The target is large ribosomal subunit protein uL24 from Gammaproteobacteria. Its site consists mainly of β-strands and an adjoining loop. The binder, an 88-residue miniprotein, pairs its fourth strand with a target strand and lays its second helix against the neighbouring side chains.

Target sequence: MNRIKKGDEVIIIAGKNKGNTGTVESVKDDRVVITGQNLVTKHIKGNPMTGETGGLIKKEAAIHTSNVMLVEDGKGVRVGFRDEAGKKVRFSKKSGATI

Starting binder: SLYEIFKEAIKKYGGEPDNVYVIDDFGFVKLPDGRLLVFQKKGDKPVLVYESYWPAFANLSPEQVLKVAEAAIRRARRVLKEMEEEEQ

Structure prediction before any mutation:
Amino acid sequence: MNRIKKGDEVIIIAGKNKGNTGTVESVKDDRVVITGQNLVTKHIKGNPMTGETGGLIKKEAAIHTSNVMLVEDGKGVRVGFRDEAGKKVRFSKKSGATI
Amino acid sequence: SLYEIFKEAIKKYGGEPDNVYVIDDFGFVKLPDGRLLVFQKKGDKPVLVYESYWPAFANLSPEQVLKVAEAAIRRARRVLKEMEEEEQ
């Protein structure tokens, strides 16, 4: 069962993006993409033949899941897992609520 | 609306745009000094995905600006797709 899921609100807890929050756009293996966060820049050249101008394209790069925490009530929380009616669920270790 | 979401996002770039062009989930803004910005709506959040500068375009007609917006969005979409494929 994954600690971080698509659609979760998370906070970045390490690195140059520390303190920023956002919604998880995708999860793959031990990395997550957070909407609007950890943007990398690709410089594209103009094309005089077509009149296209050069510029900067920005895209979210993946962040290791160890560098994010789930957000509950505006604060990062640790999570646990427990059984409810035969189904494993994720809960906040701060509030005890299933999340 | 998408229009209002993109309009609010532009304020932090110091411009007061006359118009915001919205095509699908993208917003294009031309600032009075010739800068252009392209945003993409992801969830409820506008994300800046392309920025450039065209000082020679300060006097374009609204129709000319729309053509520029369409081209900029098409190019941004293409490059973003290429970047996603490179991550795989």

Every structure and binding outcome described here is computed rather than measured. Each design is made from the template, the best binder so far, and compared with it. Substituted positions always belong to the binder.

## Design 1: positions 42, 51 and 83

The substitutions are K to Y at position 42, E to I at 51 and M to F at 83. Binder K42, on strand 3, forms salt bridges with target E25 and E60. Binder E51 pairs backbones with target L56, and binder M83 rests against target K42, I57 and K59.

The predicted outcome is a large loss of binding. No reliable pose emerges. Losing the salt bridges may contribute, but the three effects cannot be separated.

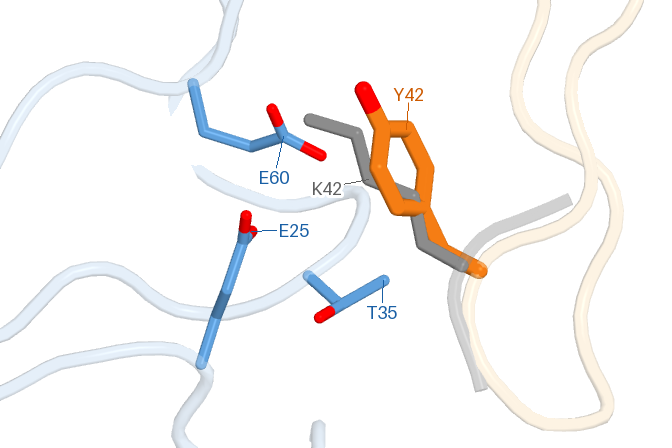
K to Y at position 42, laid onto the template's pose, with the old side chain gray, the new one orange and target E25, T35 and E60 blue. These views use one predicted model apiece and draw its polar contacts as dashes; the text counts only contacts that most of the models share.

## Design 2: positions 45, 51 and 78

This design combines K to S at position 45, E to Y at 51 and R to Y at 78. The lysine only grazes the target, the glutamate pairs with target L56, and the arginine forms a salt bridge with target E52.

Modelling suggests poorer binding. The binder's placement is uncertain, leaving the removed salt bridge as just one possible cause.

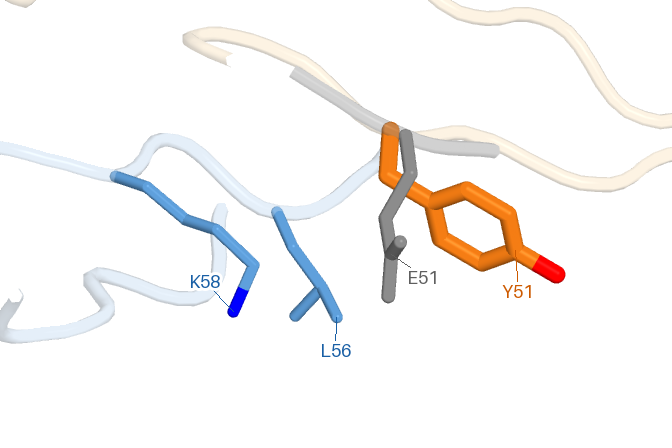
E to Y at position 51, with target L56 and K58.

## Design 3: positions 80, 84 and 87

Helix 2 receives L to V at position 80, E to K at 84 and E to P at 87. All three original residues touch target K59, the last through a salt bridge, and the leucine also meets target I57.

Predicted binding is worse than the template's, with no dependable pose. The new lysine might repel target K59, and both valine and proline suit helices poorly.

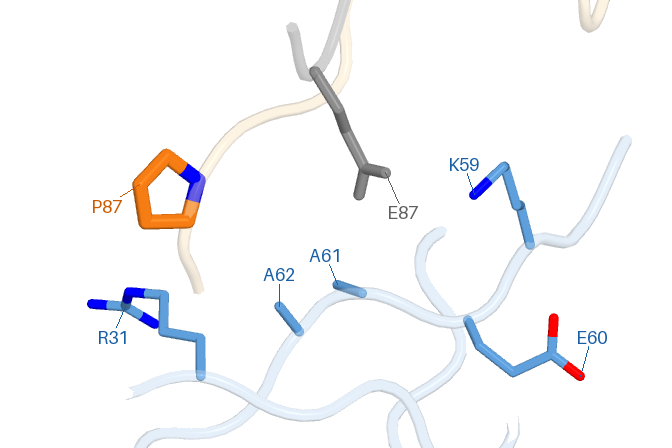
E to P at position 87, laid onto the template's pose, near target K59, E60 and A62.

## Design 4: position 51

Here E to I at position 51 stands alone. The glutamate, on strand 4, lies against target L56 and shares a backbone hydrogen bond with it.

The variant keeps its predicted affinity and is not carried forward. The packing goes but the hydrogen bond survives, presumably because strand pairing relies on the main chain. This points toward the other substitutions as the source of the loss in design 1.

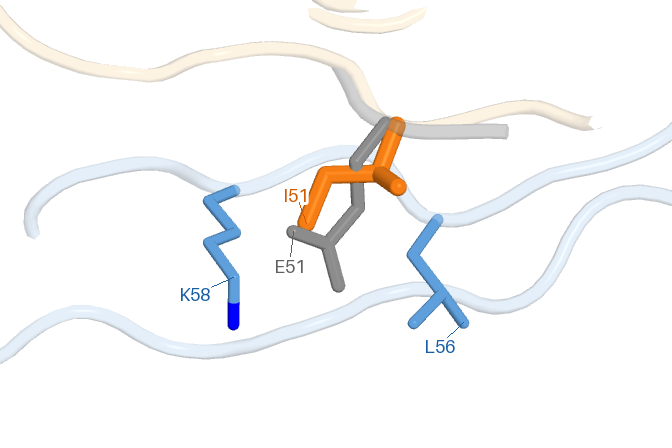
E to I at position 51, with target L56 and K58.

## Design 5: positions 45, 50 and 86

The substitutions are K to T at position 45, Y to W at 50 and E to S at 86. The lysine is peripheral, the tyrosine contacts target I44, G55 and I57 and hydrogen-bonds to target T53, and the glutamate pairs with target K42.

Variant and template are predicted to bind about equally, so the template stays. Tryptophan still covers target G55 and I57, threonine skims target T35, and serine makes no lasting contact. The lost polar bonds seem dispensable, unless opposing effects cancel.

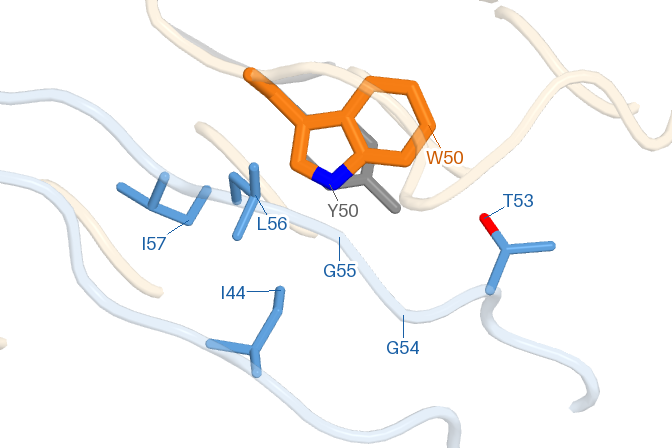
Y to W at position 50, with target I44, T53, G55 and I57.

## Design 6: position 87

E to D at position 87 shortens a side chain that forms a salt bridge with target K59.

The computed outcome is no real change in binding, and the template stands. Aspartate finds no steady partner, and binder R75 loses its packing against target E52. The bridge at the helix end probably contributes little.

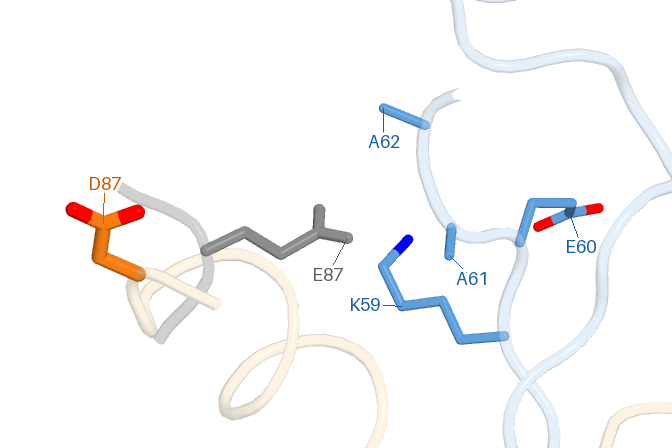
E to D at position 87, with target K59 through A62.

## Design 7: position 76

A to Y at position 76 enlarges a helix residue that scarcely reaches target I57.

The prediction suggests essentially unchanged binding, so alanine stays. Tyrosine now lies against target I57, but binder L80 loses that contact and binder E86 loses its bridge to target K42. The gain and losses may offset each other.

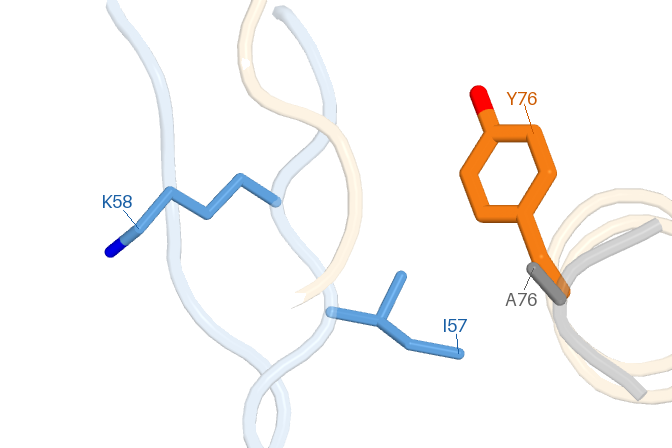
A to Y at position 76, with target I57 and K58.

## Design 8: positions 51, 75 and 78

E to Y at position 51 accompanies R to K at 75 and R to A at 78. The glutamate pairs with target L56, and both arginines form salt bridges with target E52. Binder R75 also touches target I44 and hydrogen-bonds to the target backbone.

Binding is predicted to be worse than the template's. No trustworthy pose results, though removing both arginines plausibly loosens the hold on the target loop.

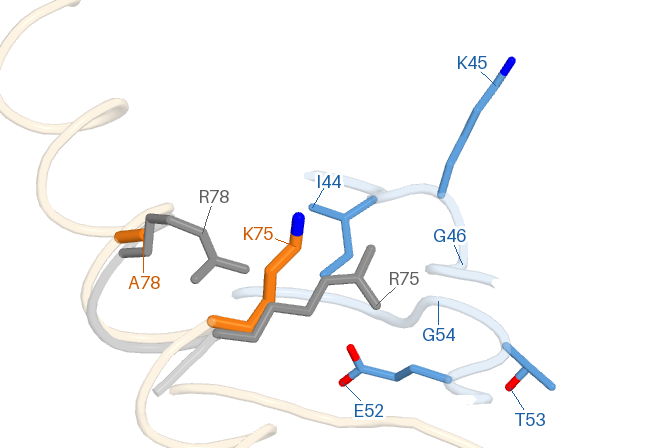
R to K at position 75 and R to A at 78, with target I44, E52 and T53.

## Design 9: position 75

The substitution is R to Y at position 75. Arginine lies against target I44 and E52, pairs with the latter's charge, and hydrogen-bonds to the backbone of target K45 and T53.

The variant loses predicted affinity and cannot be placed with confidence. A broad, rigid ring may fit poorly where a flexible chain lay.

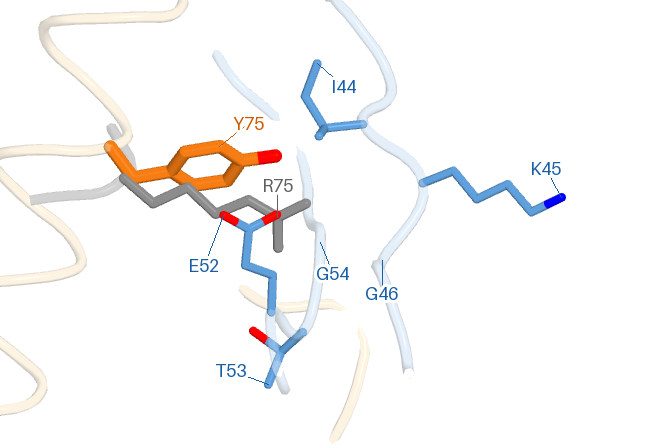
R to Y at position 75, with target I44, K45, E52 and T53.

## Design 10: position 75

R to Q at position 75 replaces the same arginine, the salt-bridge partner of target E52, with a shorter, neutral amide.

The variant is predicted to bind tighter and becomes the template. Glutamine retains the packing against target I44 and E52 and hydrogen-bonds to the backbone of target G54. Binder R74 now bridges to target E52 and bonds to the backbone of target T50. The smaller residue may fit the loop better while giving its neighbour access.

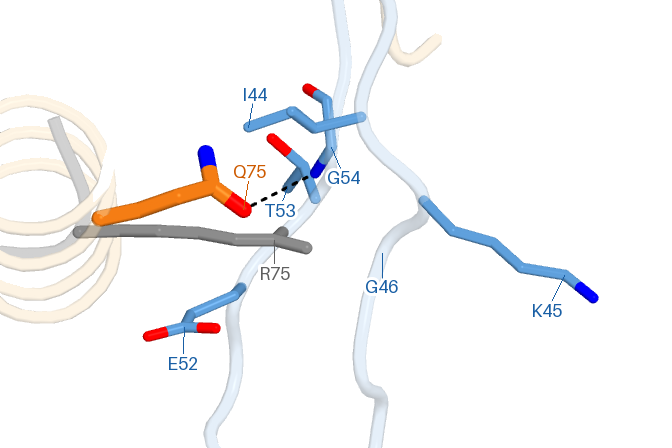
R to Q at position 75, with target I44, E52 and G54.

## Design 11: position 44

D to N at position 44 neutralizes a binder loop residue that has no persistent target contact.

The modelled outcome is no real change in binding, and the template is kept. Asparagine likewise stays clear of the target. Binder R74 loses its bridge to target E52, which suggests that this pairing is not essential.

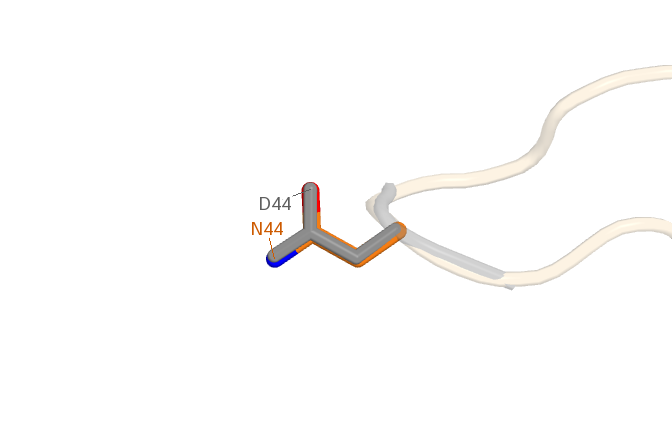
D to N at position 44, with no target residue near enough to draw.

## Design 12: position 74

R to Y at position 74 replaces the arginine that engages target E52 and the backbone of target T50.

Modelling suggests that binding is probably poorer. Tyrosine makes no stable contact, although binder K42 gains packing against target E60. Losing an attachment to the loop would account for a decline.

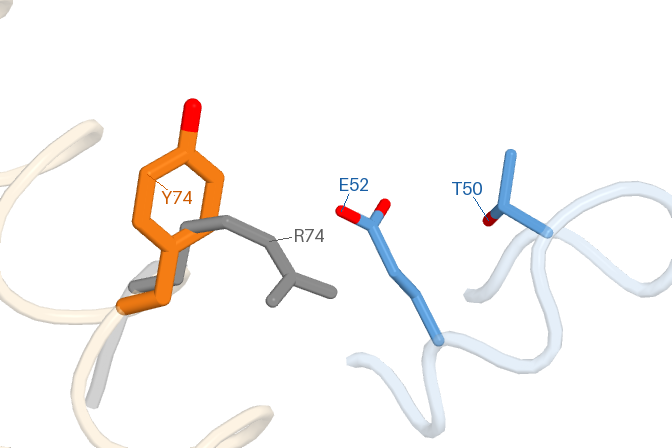
R to Y at position 74, with target T50 and E52.

## Design 13: position 75

Q to E at position 75 puts an acid in place of the amide that touches target I44 and E52 and bonds to the backbone of target G54.

Predicted binding is far worse than the template's. The new negative charge sits close to target E52, and binder R74 loses both its bonds to the loop. Since the side chain's shape hardly changes, repulsion is the likely cause.

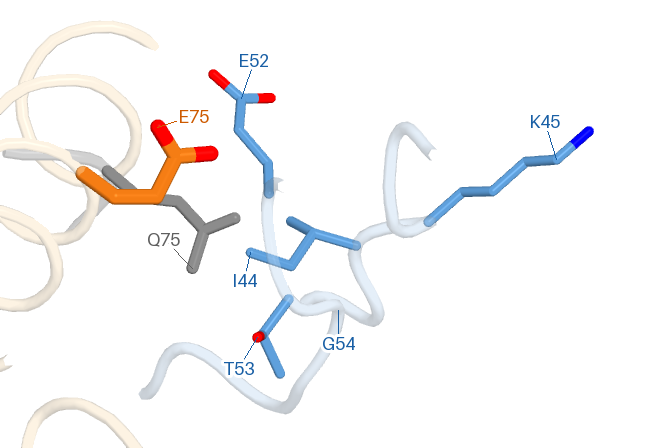
Q to E at position 75, with target I44, E52 and G54.

## Design 14: positions 47, 51 and 75

This design joins V to L at position 47, E to Y at 51 and Q to K at 75. The valine touches target G36, the glutamate pairs with target L56, and the glutamine meets target I44, E52 and G54.

The variant loses much of its predicted affinity, and no credible pose is available to explain why. Every design with tyrosine at 51 or lysine at 75 fares worse, but neither is tested alone.

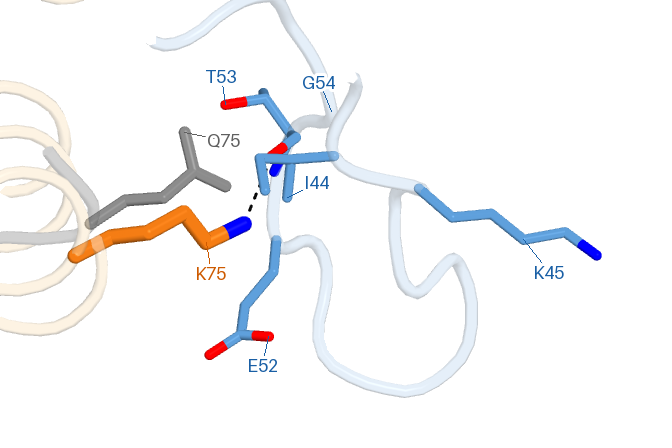
Q to K at position 75, with target I44, E52 and G54.

## Design 15: position 74

R to E at position 74 reverses the charge of a residue bonded to target T50 and E52.

Against the template, the variant is expected to bind more weakly. Glutamate, like tyrosine, holds no steady contact here. A long, positive hydrogen-bond donor seems better suited to this acidic part of the loop.

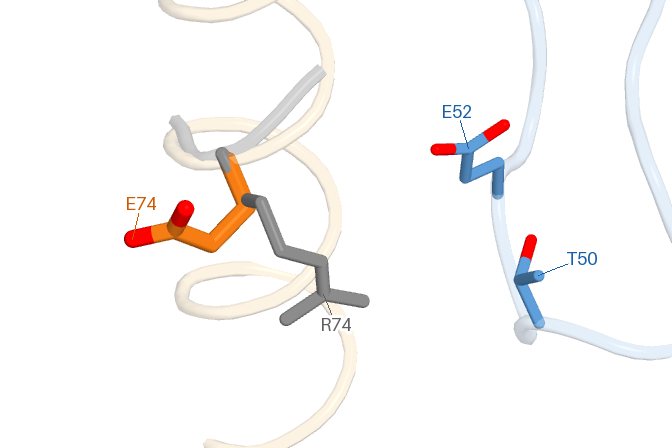
R to E at position 74, with target T50 and E52.

## Design 16: positions 42, 51 and 80

The substitutions are K to Y at position 42, E to L at 51 and L to I at 80. The lysine bridges target E25 and E60, the glutamate pairs with target L56, and the leucine rests on target I57 and K59.

The predicted outcome is a large loss of binding, with the pose unresolved. Tyrosine at 42 is shared with design 1, which casts suspicion on the lost salt bridges without isolating their effect.

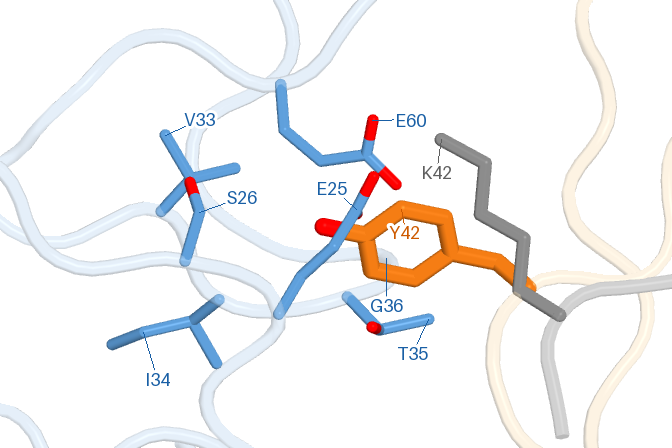
K to Y at position 42, laid onto the template's pose, near target E25, T35 and E60.

## Design 17: position 45

K to R at position 45 conserves the charge of a residue with no regular target contact in this template.

The computation suggests about the same binding, so lysine stays. Arginine reaches the backbone of target T21, but a peripheral hydrogen bond may offer little over one made with water.

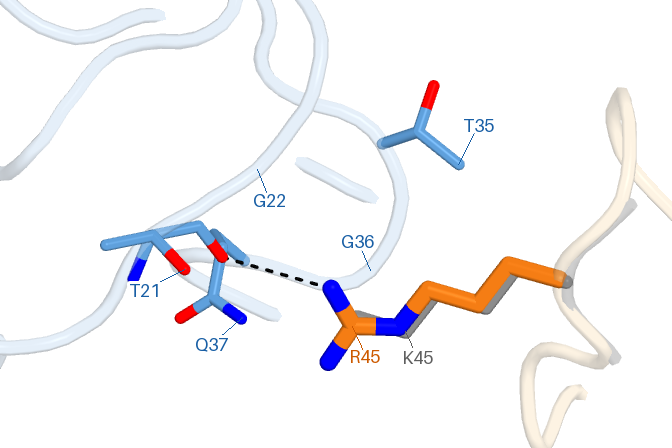
K to R at position 45, with target T21, G22, T35 and Q37.

## Design 18: position 75

Q to M at position 75 introduces a nonpolar chain where glutamine touches target I44 and E52 and bonds to the backbone of target G54.

The variant gains predicted affinity and becomes the template. Methionine nestles against target E52 and G54. Binder K42 adds packing against target E25, while binder R74 loses its salt bridge. A flexible, uncharged fit apparently matters more here than the hydrogen bond.

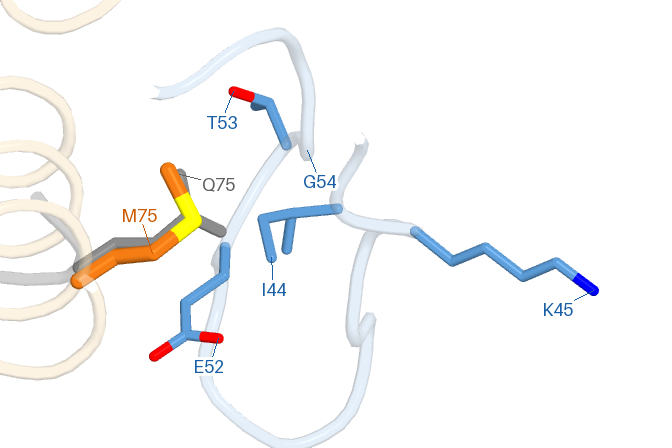
Q to M at position 75, with target I44, E52 and G54.

## Design 19: positions 50, 87 and 88

The substitutions are Y to F at position 50, E to L at 87 and Q to N at 88. The tyrosine hydrogen-bonds to target T53 and G54 and covers target G54, G55 and I57. The glutamate bridges to target K59, and the glutamine just brushes target K28.

Modelled binding is better than the template's, and all three are kept. Phenylalanine preserves the ring's packing, leucine meets target V40, and asparagine bonds to the backbone of target E60 and A62. Binder L36 gains contact with target T53, and binder Y53 trades bonds to target I44 and G55 for backbone pairing with target G54. Binder V47 leaves target G36, and binder K42 nears the like-charged target K59. Better anchoring of the helix end may explain the gain, but no single substitution can be credited.

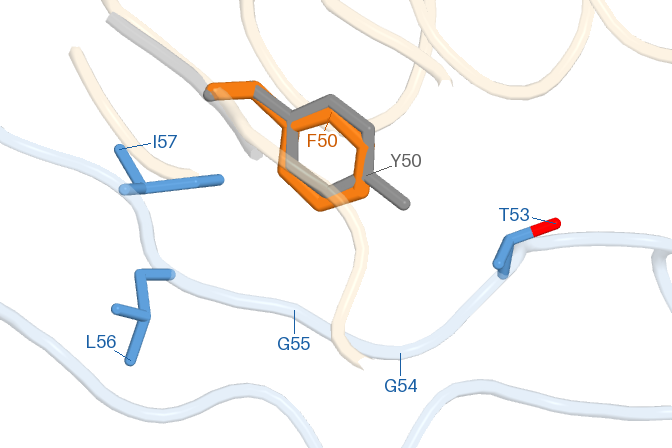
Y to F at position 50, with target T53 through I57.

## What the target wants

Design 19 is the best overall and is predicted to bind far better than the start, with a confidently modelled interface. It carries F50, M75, L87 and N88.

Final binder: SLYEIFKEAIKKYGGEPDNVYVIDDFGFVKLPDGRLLVFQKKGDKPVLVFESYWPAFANLSPEQVLKVAEAAIRMARRVLKEMEEELN

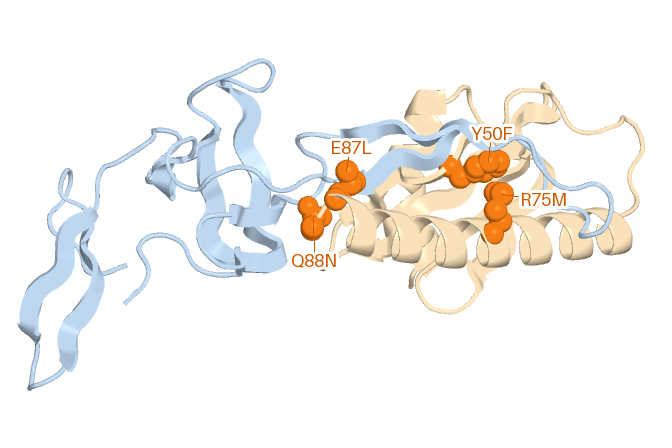
The final complex, with the target pale blue, the binder pale orange and side chains that differ from the start as orange spheres.

The predictions favor a binder strand whose positions 49 and 51 pair backbones with target K58 and L56, with an aromatic ring at 50 over target G55 and I57. Nonpolar residues at binder positions 79, 80, 83 and 87 cover the surface around target V40, I44 and I57, and asparagine at 88 reaches the target backbone. Complementary charges surround this core: binder K42 meets target E25 and E60, binder R78 meets target E52, and binder E82, E84 and E86 face target K42 or K59.

The clearest predicted preference is at binder position 75, for a flexible, uncharged side chain, with methionine ahead of glutamine. The predictions argue against glutamate or tyrosine there, and against glutamate and probably tyrosine in place of binder R74. Combined substitutions give more tentative warnings against tyrosine at 42 or 51, loss of arginine at 78, and helix-weakening or positive residues facing target K59.